Nanobody mutations against glutaredoxin

Target, glutaredoxin: MIEIYGIPKEAYHCYGCISAMKLLDDLGIPYTLKPVFKQVGVDIIPDRDMIEELAGRLNSKSLRFVYPQIFINNEHIGGYKELRAIYDY

Starting nanobody (VHH), numbered sequentially along the chain: EVQLVESGGGLVQAGGFLRLSCELRGSIPNIIGEAWFRQAPGKEREFVAGMSRTILYSEFVKGRFTISRDNAKSTVYLQMSSLKPEDTAIYFCARFAKVTIGGSPTIEIYWGRGTQVTVSS

The predicted pose of the binder on its target:
């Protein structure tokens, strides 16, 4: 099971998020996107519940992260650069 | 049965050198990458170095650490130089494989048990 905490396209262009998803798509490997922004009316704001979930999984006191943050079988791998370094075929 | 066995950790003074080894005992089909991670007390496990078709180092270790492989021995190495107290951590090796579980492709991670590296100031 692969999980990507990331910024959805509706919020901001996140090159790492898009690239991580494309890499897994090219490998034919399914994943779950966990978006850290949500739309509220006309505004797109941080999804604090999702960000706090991520912080809890990382045992982090900070809510500031670089995205994406990627988990494979509940193990934290890092972001797109780390994923690419492991799976760049 | 598959085991990853790390060795080479220990206590070293700042500026020193260590070489970590990670031997694969058994067989893992469809390995797509190898990596080293580390975990300091009270911190999350973090990426150190990865090797697949390309090699990537974390910015914290770039220029000081070198990942390499000896296929004849099924062993991955991490050569560590110019060690600093902030490099103190348990170092884990990992092998990543593309597998199919219940008809679905996924990634399996094989972790070593870790080896302690302690750098005194």
């Amino acid at each position: 099971m692969i999980e990507i905490y990331g910024i959805p396209k509706e919020a901001y262009h996140c090159y790492g998020c898009i690239s991580a998803m494309k890499l897994l798509d090219d490998l034919g490997i399914p994943y779950t996107l966990k978006p850290v922004f949500k739309q509220v009316g006309v505004d797109i704001i941080p999804d604090r519940d999702m960000i706090e979930e991520l912080a809890g999984r990382l045992n982090s006191k900070s809510l500031r992260f670089v995205y994406p943050q990627i988990f494979i079988n509940n193990e934290h791998i890092g972001g797109y650069k780390e994923l690419r370094a492991i799976y760049d075929y | 049965e598959v085991q990853l066995v790390e060795s080479g950790g220990g206590l070293v003074q700042a500026g020193g050198f260590l070489r970590l080894s990670c031997e694969l005992r058994g067989s893992i089909p469809n390995i797509i990458g190898e990596a080293w991670f580390r975990q300091a007390p009270g911190k999350e496990r973090e990426f150190v170095a990865g090797m697949s078709r390309t090699i990537l180092y974390s910015e914290f270790v770039k220029g000081r650490f070198t990942i390499s492989r000896d296929n004849a021995k099924s062993t991955v190495y991490l050569q560590m130089s110019s060690l600093k107290p902030e490099d103190t951590a348990i170092y884990f090796c990992a092998r990543f494989a593309k597998v199919t579980i219940g008809g679905s492709p996924t990634i399996e991670i094989y972790w070593g048990r870790g080896t302690q590296v302690t750098v005194s100031s």

None of these binders was made or assayed; all structures and binding effects are predictions.

1. Phe96 to Val was made in CDR3 of the starting nanobody, the first working design. That design had no reliable placement on the target, so its residues had no assignable contacts. The mutant was expected to be a weaker binder and was dropped. It was also unplaced, so no contact explained the cost of trading an aromatic ring for a small branched side chain.

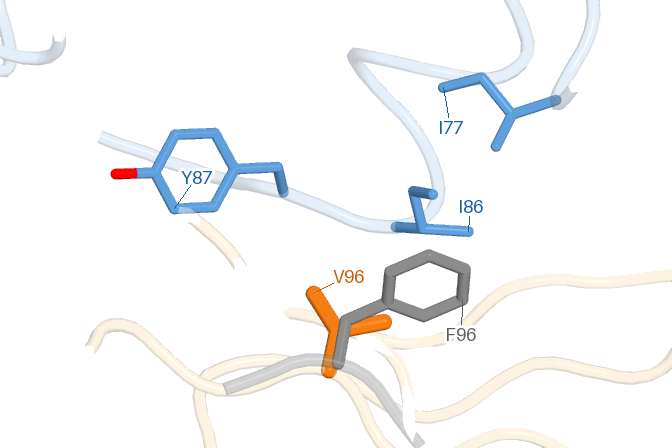
Phe96 to Val near target Ile77, Ile86 and Tyr87, with the old side chain gray, the new one orange and target residues blue. Throughout, dashed lines are the polar contacts of just the one model drawn; the description keeps to bonds found in a majority of the models.

2. Phe96 to Ile put a somewhat larger aliphatic group at the same position, whose partners were still unknown. Again the expectation was a weaker binder. No dependable pose emerged, though the two results together suggested that hydrophobicity alone could not replace the ring.

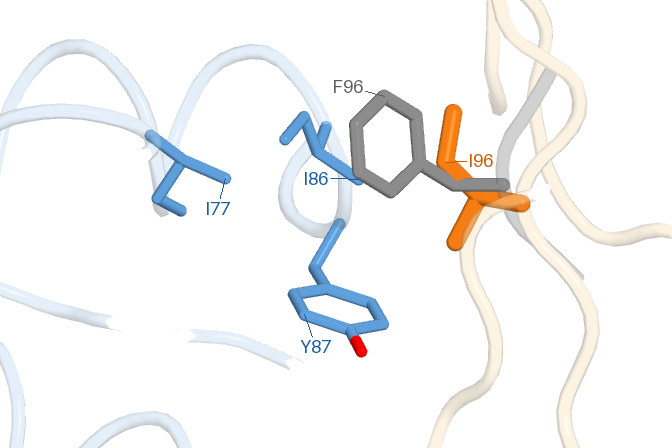
Phe96 to Ile, with target Ile77, Ile86 and Tyr87.

3. Lys98 to Arg, in CDR3, kept the positive charge but spread it over a flat guanidinium group. This mutant was expected to bind more weakly than the working design. Its position on the target was uncertain, leaving the loss unexplained.

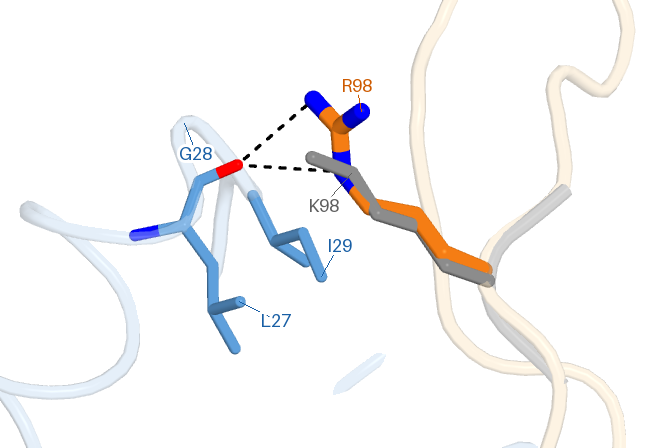
Lys98 to Arg beside target Leu27, Gly28 and Ile29.

4. Ile109 to Tyr replaced an aliphatic CDR3 residue with a larger aromatic one bearing a hydroxyl. A weaker binder was expected. The modelled complex was too doubtful to say what the tyrosine touched.

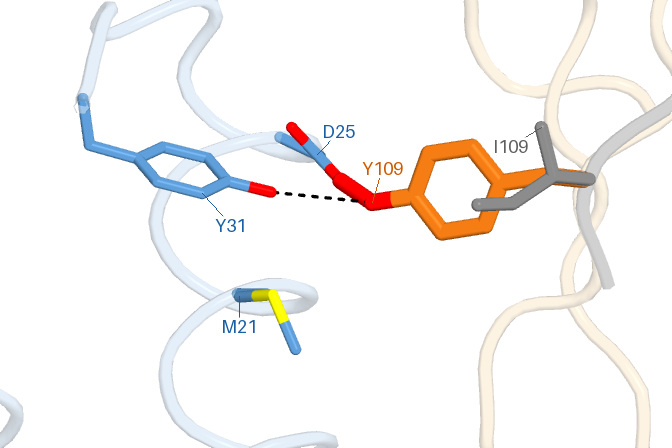
Ile109 to Tyr with target Met21, Asp25 and Tyr31, the old binder overlaid on the new pose.

5. Gly33 to Pro exchanged the most flexible residue for the most constrained, in CDR1. The mutant was expected to be a weaker binder and had no settled pose. Proline restricts the backbone and removes its amide hydrogen, either of which might have mattered.

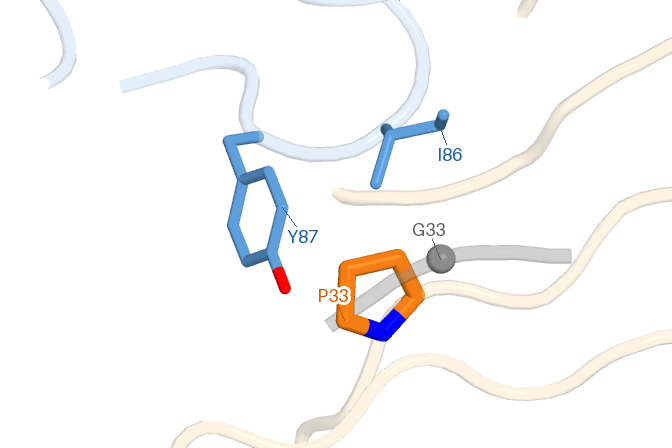
Gly33 to Pro near target Ile86 and Tyr87.

6. Thr106 to Asp introduced a negative charge into CDR3. Binding was expected to weaken. With neither design reliably docked, there were no contacts from which to draw a reason.

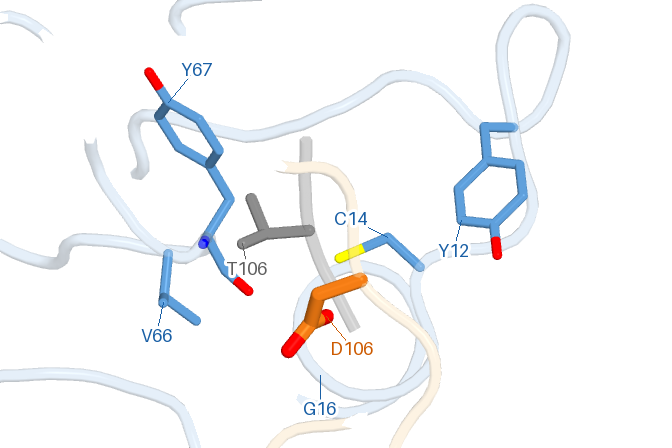
Thr106 to Asp with target Tyr12, Cys14, Val66 and Tyr67, the old binder overlaid on the new pose.

7. Phe96 to Met put a flexible, unbranched side chain in place of the CDR3 ring. Like the valine and isoleucine mutants, it was expected to be a weaker binder. Its placement was unresolved, but all three results were consistent with a preference for phenylalanine's size or flat shape.

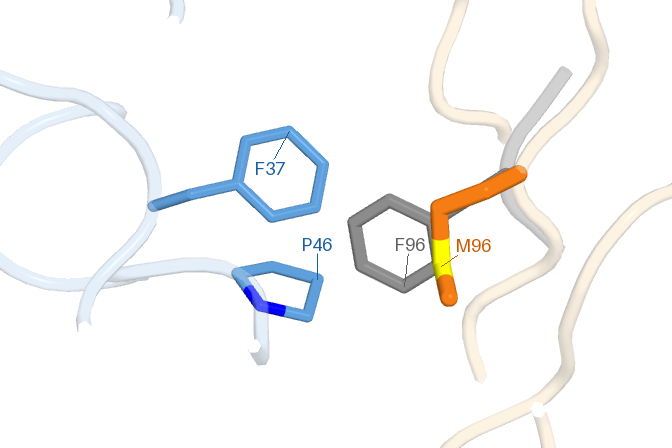
Phe96 to Met with target Phe37 and Pro46, the old binder overlaid on the new pose.

8. Met51 to Val shortened a hydrophobic CDR2 residue with no established partner. The mutant was expected to bind about as well as the starting sequence, which remained the working design. Val51 only grazed target Ala85, perhaps too marginal a contact to matter.

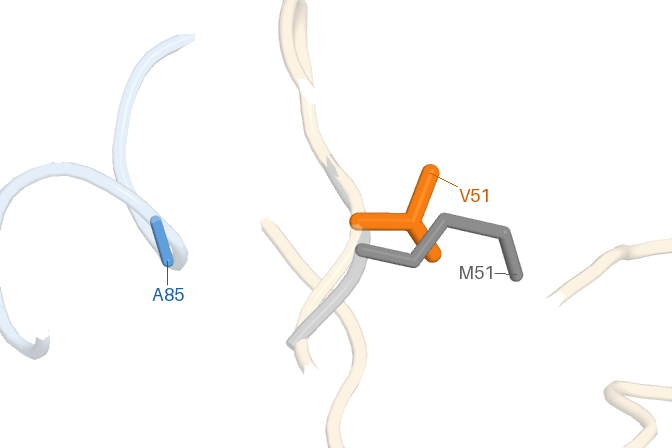
Met51 to Val beside target Ala85.

9. Ile32 to Arg placed a long, positively charged side chain at a CDR1 position with no assigned contacts. This mutant was expected to be a stronger binder and became the working design. Arg32 lay against target Tyr87, and its backbone formed a hydrogen bond with that of target Asp88. Arginine can rest along an aromatic ring while keeping its charge exposed, which may have helped seat the nanobody on the target's C-terminal loop.

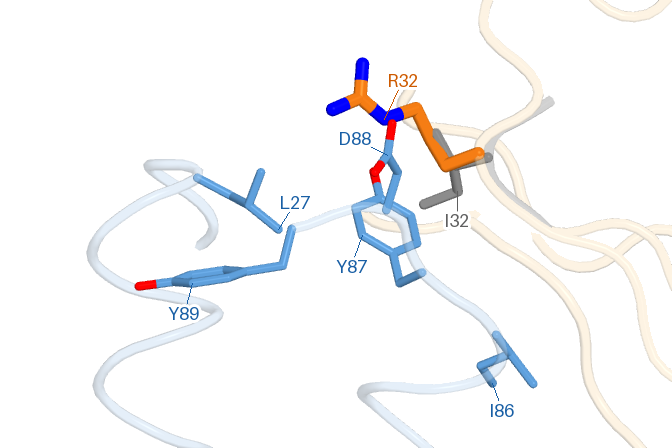
Ile32 to Arg among target Leu27, Ile86, Tyr87, Asp88 and Tyr89.

10. Ala97 to Pro altered a CDR3 residue that lightly brushed target Tyr87. The expected result was a weaker binder. The pose shifted, Pro97 had no consistent partner, and binder Pro105 lost its contact with target Ile29. Proline may have forced CDR3 into a shape less suited to this surface.

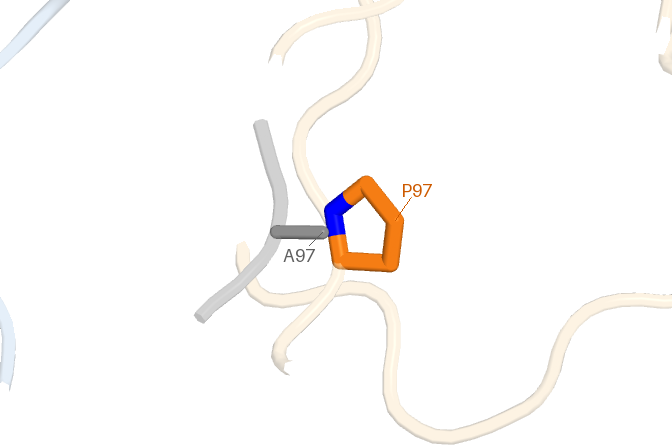
Ala97 to Pro, the old binder overlaid on the new pose, with no target residue near enough to draw.

11. Leu56 to Ala trimmed a CDR2 side chain that rested on Lys81, Glu82 and Ala85 in a target helix. A stronger binder was expected, and the mutation joined Arg32 in the working design. Ala56 kept only the Lys81 contact, while binder Arg53 now met target Tyr89 and binder Thr54 met target Arg84. Removing bulk from a largely charged patch probably let the rest of CDR2 settle closer.

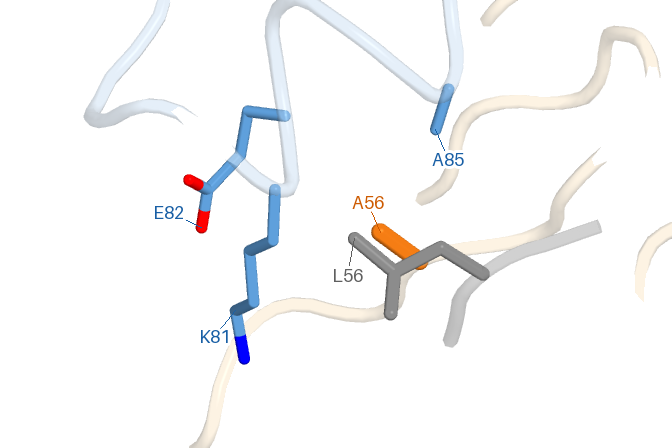
Leu56 to Ala with target Lys81, Glu82 and Ala85.

12. Thr54 to Trp enlarged the CDR2 residue that touched target Arg84. The mutant was expected to bind more strongly and was carried forward as the working design. Trp54 lay against target Arg84 and Asp88 and hydrogen-bonded to the latter, and the backbone of binder Ala97 gained a hydrogen bond to target Tyr87. The indole likely suited this spot by offering both a broad face to the arginine and an NH donor to the aspartate.

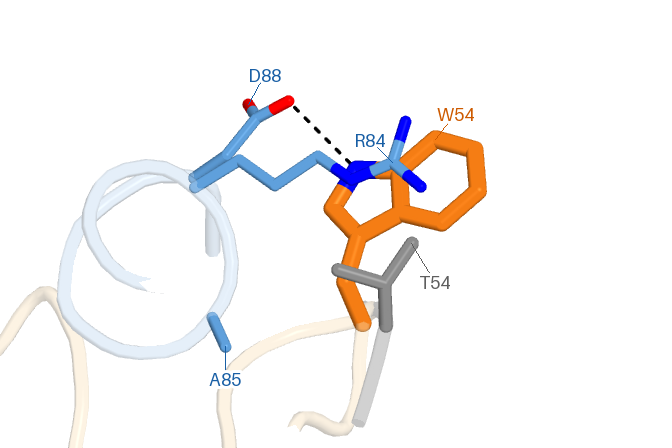
Thr54 to Trp with target Arg84, Ala85 and Asp88.

13. Ile55 to Thr put a smaller, polar residue at a CDR2 position in glancing contact with target Ala85. Expected binding was essentially unchanged, and the mutation was not kept. Thr55 made the same faint contact, suggesting that neither side chain contributed much.

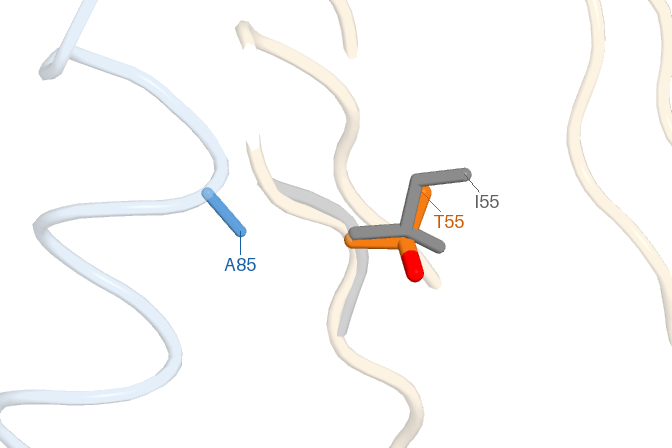
Ile55 to Thr beside target Ala85.

14. Gly50 to Ser added a small polar side chain where CDR2 just reached target Ala85 and Ile86. The mutant was expected to be a far weaker binder, and it could no longer be placed reliably. There may have been no room for a side chain, or the local backbone may have needed glycine's freedom.

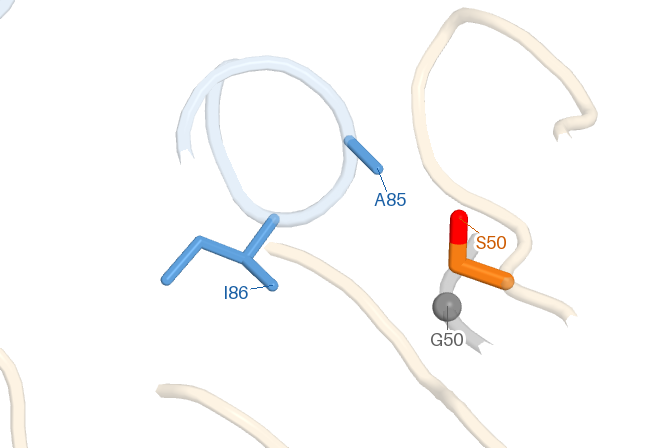
Gly50 to Ser near target Ala85 and Ile86.

15. Phe96 to Pro changed the CDR3 residue that by now sat against target Ile77, Ile86 and Tyr87. A much weaker binder was expected. Pro96 retained Ile86 and Tyr87 but lost Ile77. The backbone hydrogen bond between binder Gly33 and target Ile86 also disappeared, as did the contact of binder Ile109 with target Glu75. New interactions, from binder Phe47 to target Ile86 and from binder Ser52 to the target's Ala85 backbone, did not compensate. The ring appeared to span a hydrophobic patch, which would also fit the earlier results with Val, Ile and Met.

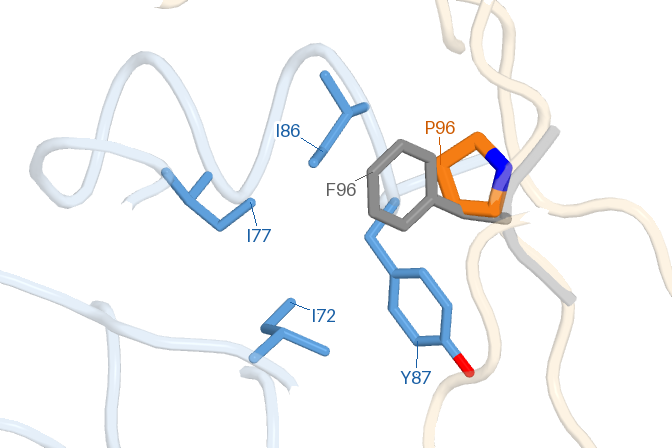
Phe96 to Pro among target Ile72, Ile77, Ile86 and Tyr87.

16. Ile109 to Met lengthened a CDR3 side chain that contacted Ile72 and Glu75 on the target's strands. This was expected to give a weaker binder. Met109 kept both partners and added target Asn73, but the backbone of binder Ile107 lost its hydrogen bond to that asparagine. Compact isoleucine may fit without disturbing its neighbours, in keeping with the earlier result for the larger tyrosine.

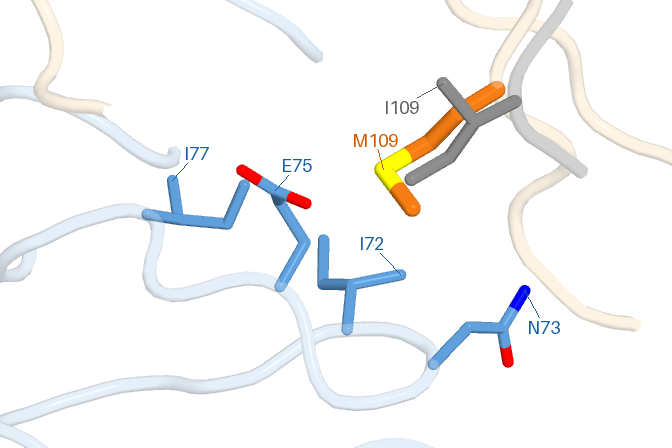
Ile109 to Met with target Ile72, Asn73, Glu75 and Ile77.

17. Arg53 to Met removed the charge from a CDR2 residue that touched target Asp88 and Tyr89 and formed both a salt bridge and a backbone hydrogen bond with Asp88. The mutant was expected to bind more weakly. Met53 preserved the packing and the backbone bond, so the missing salt bridge was the likely cause.

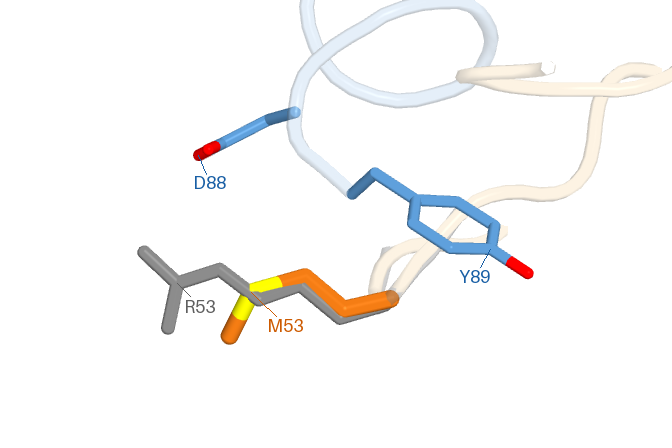
Arg53 to Met beside target Asp88 and Tyr89.

18. Gly50 to Glu put a long acidic side chain at the CDR2 position that skimmed target Ala85 and Ile86. The expectation was a far weaker binder, and no trustworthy pose remained. Since neutral serine had also been very costly, crowding or backbone strain seemed a better explanation than charge alone.

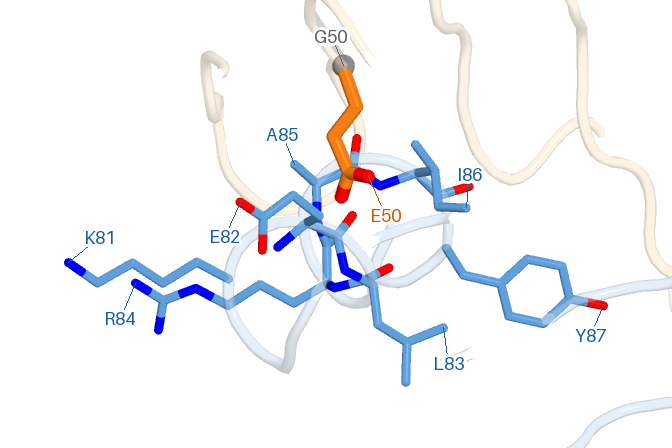
Gly50 to Glu with target residues Lys81 through Tyr87, the mutant overlaid on the earlier design's pose.

19. Arg32 to Ile restored the original CDR1 residue where arginine lay against target Tyr87. The mutant was expected to be a much weaker binder and was discarded. Ile32 made a backbone hydrogen bond with target Asp88 but did not pack against Tyr87. Binder Ile31 and Ser52 gained contacts with target Tyr89 and Ile86, respectively, while hydrogen bonds were lost from binder Gly33 to target Ile86 and from binder Ser52 and Trp54 to target Asp88. Arginine thus seemed to help hold both CDR1 and CDR2 in register.

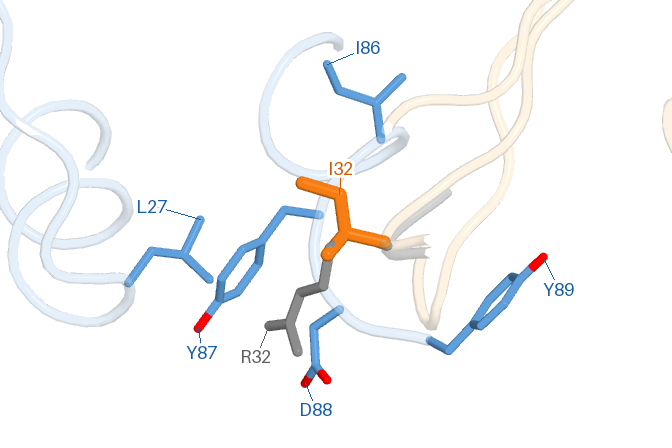
Arg32 to Ile among target Leu27, Ile86, Tyr87, Asp88 and Tyr89.

The best design was mutant 12, carrying Ile32 to Arg, Leu56 to Ala and Thr54 to Trp. It was expected to be a far stronger binder than the starting nanobody, and its interface was modelled with moderate confidence.

Final sequence: EVQLVESGGGLVQAGGFLRLSCELRGSIPNIRGEAWFRQAPGKEREFVAGMSRWIAYSEFVKGRFTISRDNAKSTVYLQMSSLKPEDTAIYFCARFAKVTIGGSPTIEIYWGRGTQVTVSS

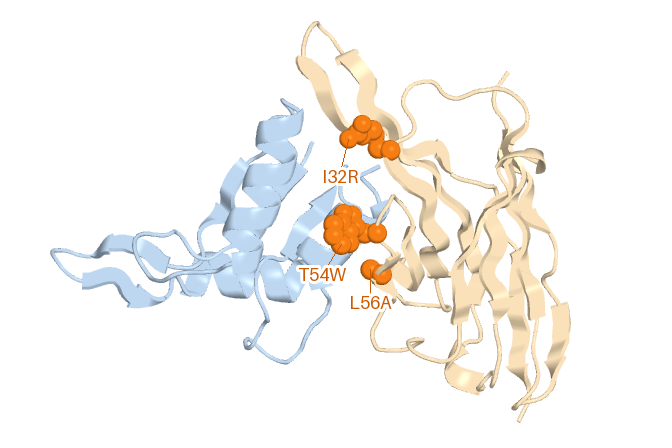
The final complex, with the target pale blue, the binder pale orange and the side chains that differ from the start as orange spheres.

The predictions favored a binder that gripped the target's last helix and C-terminal loop, from Lys81 to Tyr89. On the binder, they preferred arginine at 32 against target Tyr87, a positive charge at 53 to pair with target Asp88, and tryptophan at 54 across target Arg84 and Asp88. A small residue suited position 56, facing the helix. In CDR3 they favored the Phe96 ring over target Ile77, Ile86 and Tyr87, and a compact, branched Ile109 against target Ile72 and Glu75.

Backbone hydrogen bonds from binder Gly33, Met51, Ser52 and Arg53 to target Ala85, Ile86 and Asp88 supported the modelled interface. Binder Lys98, preferred over arginine in the starting design, reached target Leu27, Ile29 and Tyr87. Binder Ile107 and the framework residues Phe37, Arg45, Phe47 and Trp111 also made contacts, including a salt bridge from Arg45 to target Glu75, but were never varied.

The predictions were indifferent to valine at binder position 51 and threonine at 55. They argued against adding a side chain at Gly50, placing proline at 33, 96 or 97, swapping the Phe96 ring for an aliphatic group, lengthening Ile109, introducing aspartate at 106, or replacing Arg32 or Arg53 with a hydrophobic residue.